# Designing a minibinder against UPF0235 protein EKK47_02065

The binder covered a surface of strands and loops on UPF0235 protein EKK47_02065, from Burkholderiales, where prolines and valines lay beside several basic side chains. Every structure and binding outcome described here was predicted by computer, and none was measured.

Target sequence: MRIEGRGSNQRVVLDVSVSPNAKKTELVGWHDGALRVRLAAPPVDGAANEALRKWLAKEIGLSQGQVELIRGASSRRKQWALAVDAPQVEAWLRRQPILQN

Starting binder, 69 residues: SETFEERFRRHMDRVARESGGRLSPEEVFERAWLAADDEMPEDEPDDMEADWLMARRILEEYERRRAAQ

Predicted structure:
């Protein structure tokens, strides 16, 4: 993850790598420096991006308005900006058993 | 170098052969997609939506061939 901006304008940027059309949405680990997410949505008509935005918001405890796709609308590798302090995202990452080792 | 389409077709053929006709067309598709996606080289254009739409057309071809057998 990366931190952008300062003070009240700080945001966290997460790289996410998507595997679409899964039976359920779940974090499955790291892939080339990105969070690998199996996603229960087809990768067309914005469905994958909306599903991922909703999932990130729920997982990290944010409103959907705090979660913005900044790059990769049609690609597997996507960059998401989170309008939240870095420690909150770091705590969430530490709680994910699949990301430990 | 091999495009995503060529790689996906190769994996569709491979999975269909290895399964001996025991997998549904959608199961063949799912396994071929994952294999082609996992093998994606760093310099390949990353357009997941375009790749998916192309792969769905290839699945339709496969379904028609299989129904004709």
């Amino acid at each position: 993850m990366r931190i952008e901006g300062r003070g009240s304008n700080q945001r966290v940027v997460l790289d996410v790598s998507v595997s679409p059309n899964a039976k359920k949405t779940e974090l499955v680990g790291w892939h080339d420096g990105a969070l690998r997410v199996r996603l229960a949505a087809p990768p067309v008509d914005g469905a994958a991006n909306e599903a991922l935005r909703k999932w990130l918001a729920k997982e990290i405890g944010l409103s959907q308005g705090q979660v913005e796709l900044i790059r990769g609308a049609s690609s597997r590798r996507k960059q998401w900006a989170l309008a939240v302090d870095a420690p909150q995202v770091e705590a969430w990452l530490r709680r994910q058993p699949i990301l430990q080792n | 170098s091999e495009t995503f389409e060529e790689r996906f077709r190769r994996h569709m053929d491979r999975v269909a052969r290895e399964s001996g006709g025991r997998l549904s067309p959608e199961e063949v598709f799912e396994r071929a997609w994952l294999a082609a996606d996992d093998e994606m080289p760093e310099d390949e254009p990353d357009d997941m939506e375009a790749d998916w739409l192309m792969a769905r057309r290839i699945l339709e071809e496969y379904e028609r061939r299989r129904a004709a057998q």

The binder met this surface with its second and third helices and the loop between them. Each step made one substitution in the running best binder, and was carried forward only where stated.

## The third helix and the target's prolines

Step 1 put tryptophan in place of Met48, which lay against target Val18, Pro20, Pro43, Ser75 and Arg76. Predicted binding improved, and the substitution was kept. Trp48 retained a backbone hydrogen bond with target Ser74 and reached target Ala48 and Lys78, while binder Trp33 gained a hydrogen bond to the backbone of target Pro20. The larger ring probably filled the site more completely.

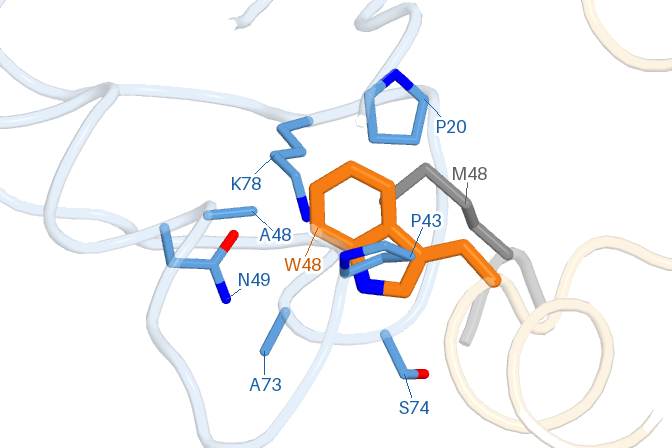
Tryptophan (orange) in place of Met48 (gray), with target residues including Pro20, Pro43 and Lys78 in blue. These views use one predicted model apiece and draw its polar contacts as dashes; a bond that most other predictions lack is treated as absent in the text.

## The second helix and the start of the loop

Step 2 tried asparagine in place of Asp37, a second-helix residue that formed salt bridges with target Arg36 and Arg76 and a hydrogen bond with target Ser19. The design scored above the running best and replaced it. Asn37 hydrogen-bonded to Arg76 and, through its own backbone, to Arg36. A neutral amide may have been easier to bury, though the contacts do not explain why giving up salt bridges helped.

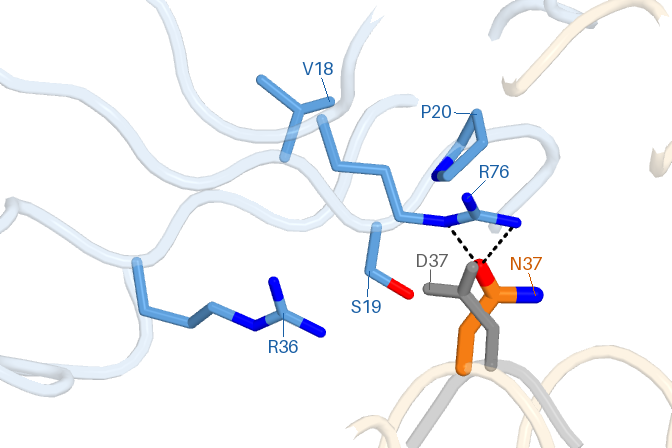
Asparagine in place of Asp37, with target Ser19, Arg36 and Arg76.

In step 3, the loop received proline in place of Met40, which had rested on target Arg76. Predicted affinity rose, and the proline was carried forward with Trp48 and Asn37. Pro40 lay against target His31 and Arg36, binder Pro41 took up contact with Arg76, and binder Glu42 no longer sat near the like charge of target Asp32. Proline restricts the backbone and may have held the loop in a better-fitting shape.

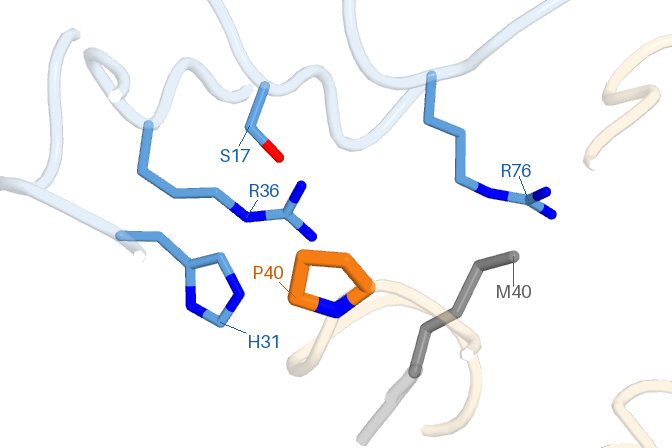
Proline in place of Met40, with target His31, Arg36 and Arg76.

## Around target Arg76

Step 4 put glutamate in place of Asp46, a loop residue that hydrogen-bonded to target Ser75 and the backbone of target Arg76, and formed a salt bridge with that arginine. Predicted binding was greatly reduced. Glu46 kept the bond to the backbone but lost the other two interactions. Its extra methylene probably carried the charge out of position.

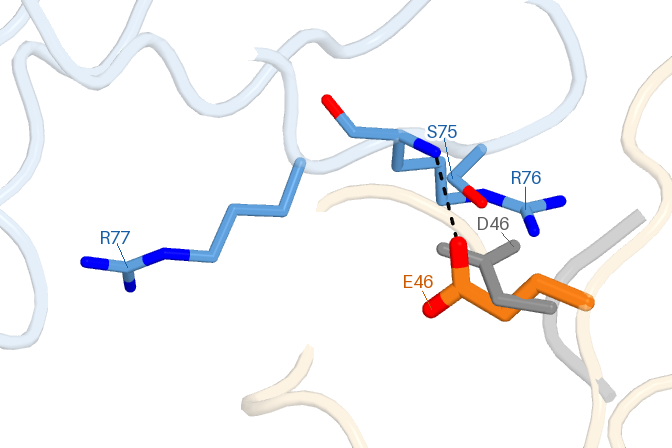
Glutamate in place of Asp46, with target Ser75, Arg76 and Arg77.

Serine in place of Asp46, in step 5, shortened the side chain facing target Ser75 and Arg76. This design was predicted to bind more weakly. Ser46 made only a hydrogen bond to Arg76, and binder Pro41 lost touch with that residue. A small neutral hydroxyl apparently could not stand in for the carboxylate.

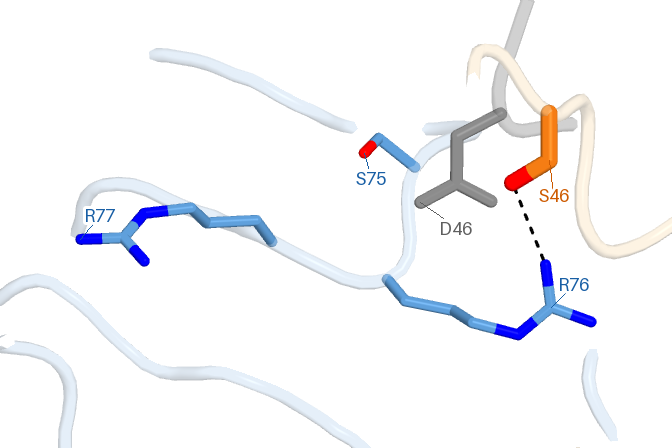
Serine in place of Asp46, beside target Ser75, Arg76 and Arg77.

Step 6 tested glutamate in place of Asp51, the third helix's salt-bridge partner for target Arg76. It scored below the running best. Glu51 still made the bridge, so the contacts offer no clear explanation; a longer, more flexible side chain may have cost more to hold still.

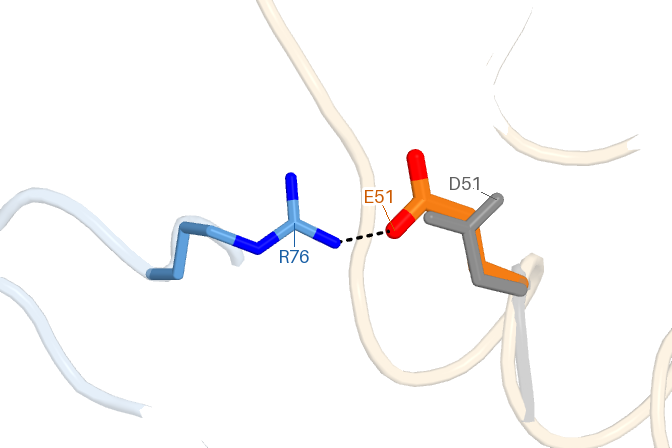
Glutamate in place of Asp51, with target Arg76.

Step 7 introduced threonine in place of Asn37, which hydrogen-bonded to target Arg36 and Arg76. By the model, the design was less likely to bind. Thr37 pressed against target Ser19, Pro20 and Arg76, but binder Asp51 lost its salt bridge and binder Pro40 lost contact with Arg36. The branched side chain may have gained its contacts at its neighbours' expense.

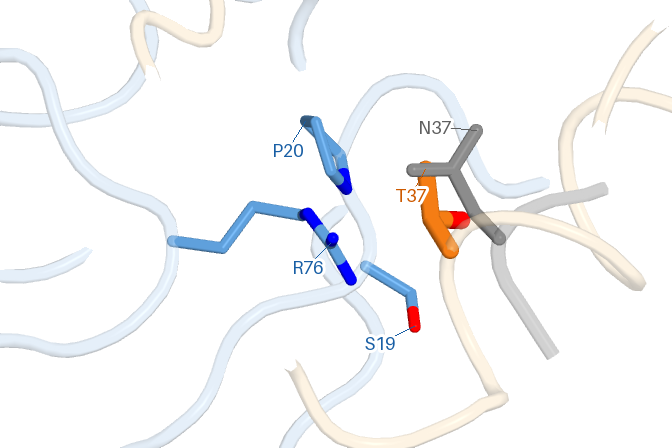
Threonine in place of Asn37, with target Ser19, Pro20 and Arg76.

## Beside target Pro43

Step 8 put glutamine in place of Glu49, a third-helix residue that touched target Pro43 and Val44 near the like charge of target Asp45. Predicted binding was essentially unchanged, and Glu49 stayed. Gln49 removed the charge pairing and hydrogen-bonded to the Asp45 backbone, but no longer touched Pro43. These effects may have cancelled.

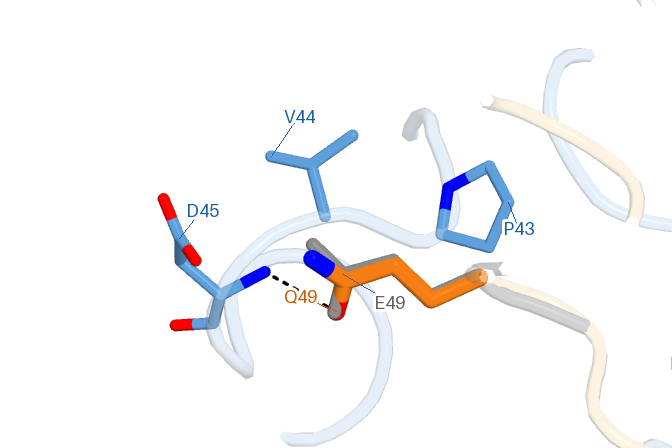
Glutamine in place of Glu49, with target Pro43, Val44 and Asp45.

Step 9 tried tyrosine in place of Trp48, whose target neighbours included Val18, Pro20, Pro43 and Lys78. The design scored about level with the running best, which kept its tryptophan. Tyr48 preserved those contacts and added hydrogen bonds to target Asn49 and Lys78. This suggested that a large aromatic ring mattered more than extra polar bonds.

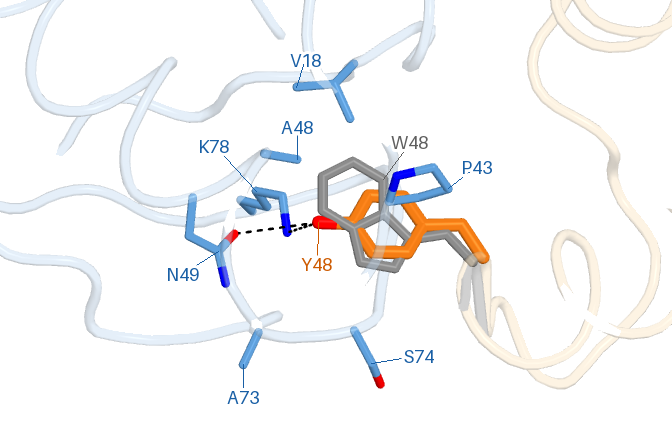
Tyrosine in place of Trp48, with target Val18, Pro43, Asn49 and Lys78.

## The first helix and the connecting loop

In step 10, the first helix received glutamate in place of Phe4, which only grazed target Arg76. Predicted affinity fell. Glu4 made no lasting contact with the target, so the interface explains little; the phenylalanine may have supported the binder's own fold.

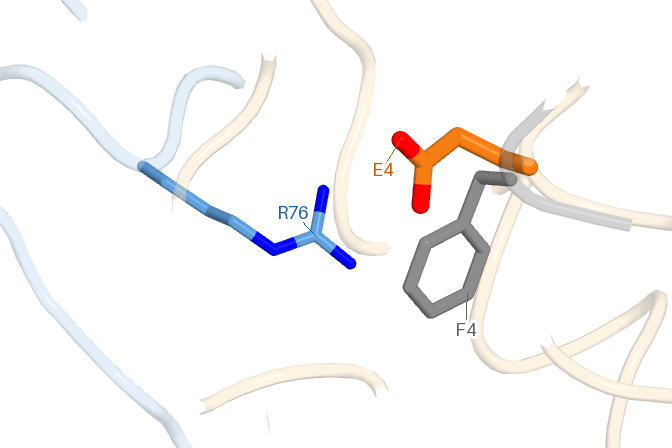
Glutamate in place of Phe4, with target Arg76.

Step 11 reversed a loop charge with lysine in place of Glu39, which had scant contact with target Arg36. Predicted binding was reduced. Lys39 lay against target His31, but binder Pro41 left target Arg76 and binder Glu42 again approached target Asp32. The loop seemed to have shifted, undoing part of step 3.

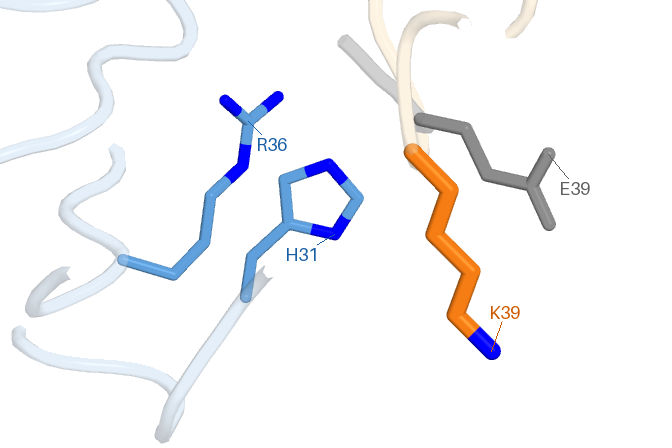
Lysine in place of Glu39, with target His31 and Arg36.

Step 12 put asparagine in place of Asp46, the acid bonded to target Ser75 and Arg76. The design scored far below the running best. Asn46 still hydrogen-bonded to Arg76, but lost the salt bridge and the Ser75 contacts. All three replacements here lost that bridge, suggesting a need for both aspartate's charge and its length. Why serine cost least was unclear.

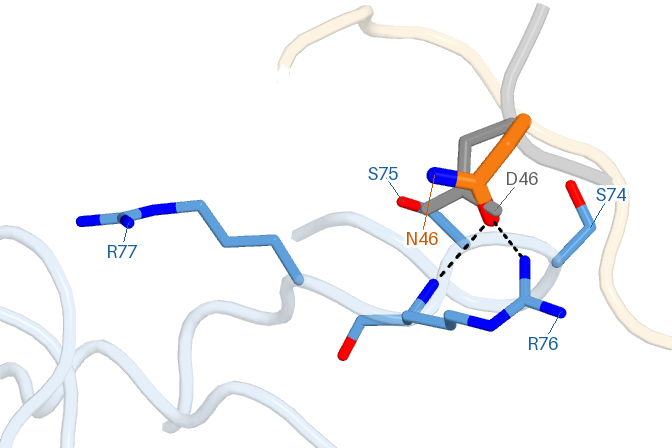
Asparagine in place of Asp46, with target Ser74, Ser75, Arg76 and Arg77.

## Near target Pro20 and His31

Step 13 tested tyrosine in place of Trp33, a second-helix residue that rested on target Pro20 and hydrogen-bonded to its backbone. Weaker binding was predicted. Tyr33 touched target Pro20 and Asn21 without making that bond, and binder Glu49 lost contact with target Pro43 and Val44. Tryptophan's ring NH was probably better placed as a donor than tyrosine's hydroxyl.

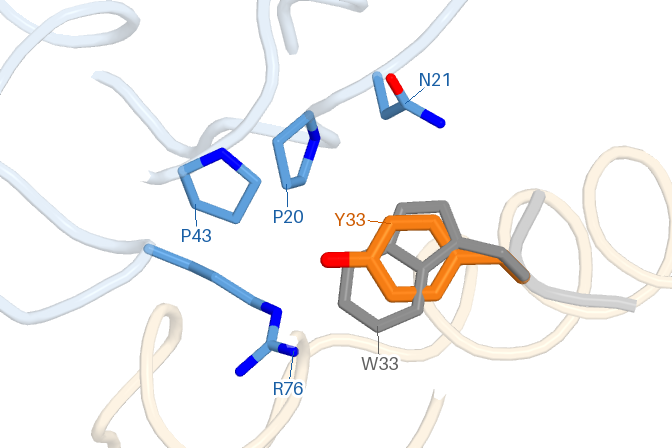
Tyrosine in place of Trp33, with target Pro20, Asn21 and Pro43.

Step 14 introduced threonine in place of Pro40, which sat against target His31 and Arg36. Predicted affinity fell sharply. Thr40 lost both contacts and merely brushed target Arg76, which binder Pro41 no longer touched. Since methionine had also scored below proline, the loop probably benefited from proline's rigidity.

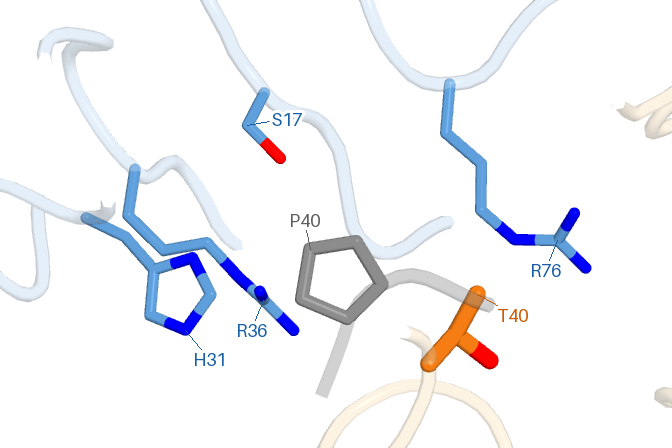
Threonine in place of Pro40, with target His31, Arg36 and Arg76.

## The third helix and the adjoining loop

Step 15 put arginine in place of Glu49, which lay on target Pro43 and Val44 near target Asp45. The model judged this design less likely to bind. Arg49 formed no salt bridge with Asp45 and only skimmed target Pro43 and Ser74. Glutamate and glutamine had both touched Val44, so that contact may have mattered more than charge.

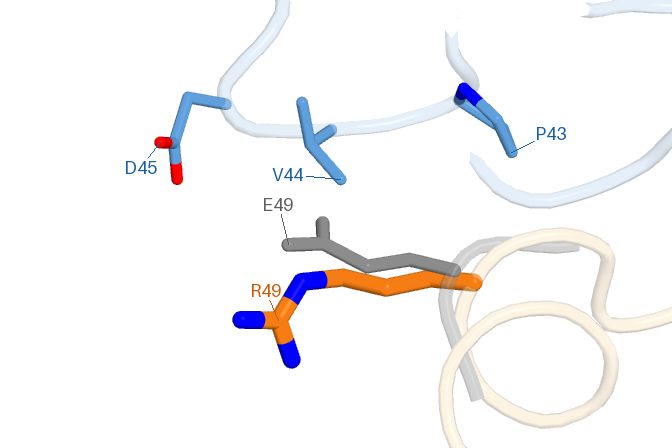
Arginine in place of Glu49, with target Pro43, Val44 and Asp45.

Step 16 tried aspartate in place of Trp48, whose ring spanned the site from target Pro20 and Pro43 to target Lys78. The design was predicted to bind much more weakly. Asp48 kept the backbone bond with target Ser74 but otherwise touched only target Pro43 and Arg76. It probably left the site underfilled and put a charge in largely nonpolar surroundings.

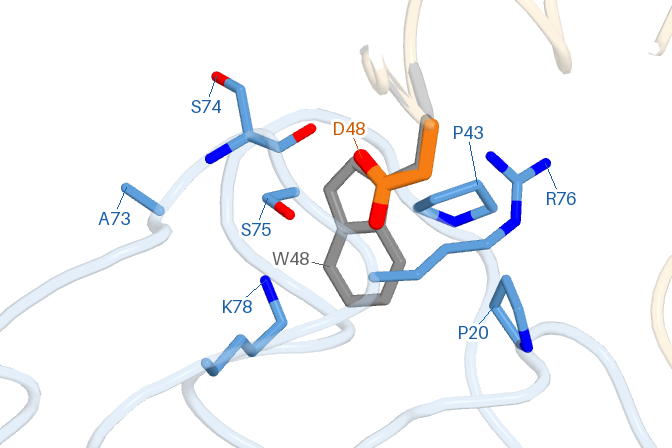
Aspartate in place of Trp48, with target Pro20, Pro43, Ser74 and Lys78.

Step 17 placed arginine in place of Glu39, at the fringe of target Arg36. It scored below the running best. Like lysine, Arg39 met target His31, while binder Pro41 lost target Arg76 and binder Glu42 neared target Asp32. The repeated pattern suggested that a long, positive side chain here rearranged the loop.

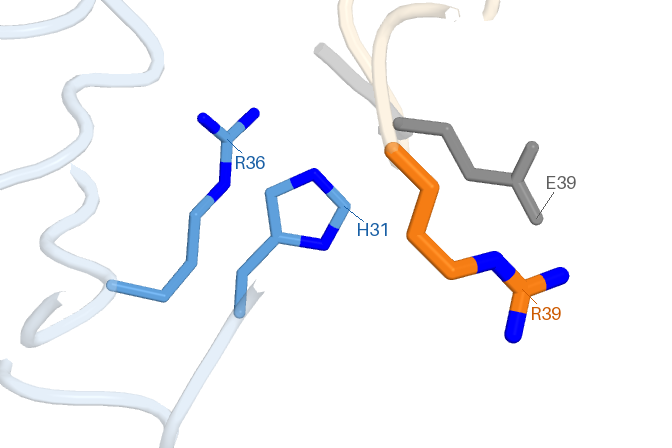
Arginine in place of Glu39, with target His31 and Arg36.

## The whole interface

The best design overall came from step 3, with tryptophan in place of Met48, asparagine in place of Asp37 and proline in place of Met40. It scored far above the starting binder, and its interface was predicted with confidence.

Final sequence: SETFEERFRRHMDRVARESGGRLSPEEVFERAWLAANDEPPEDEPDDWEADWLMARRILEEYERRRAAQ

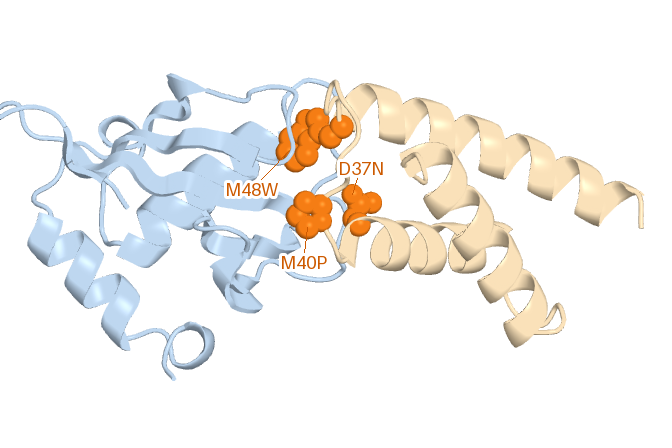
The final complex, with the target pale blue, the binder pale orange and the side chains that differ from the start as orange spheres.

The predictions favored aromatic side chains over the target's prolines. Binder position 48 did best with tryptophan or tyrosine, and position 33 with tryptophan, which hydrogen-bonded to the backbone of target Pro20. Binder Trp52 covered target Pro42 and Pro43 but was never varied. Around target Arg76, the model preferred short polar side chains: aspartate at binder positions 46 and 51, and asparagine at 37. In the binder's loop it favored proline at 40, against target His31 and Arg36, while position 49 accepted glutamate or glutamine.

The largest predicted losses came from aspartate at binder position 48, glutamate or asparagine at 46, and threonine at 40. The predictions also argued against positive side chains at 39 and 49, threonine at 37, tyrosine at 33, serine at 46, and glutamate at 4 or 51.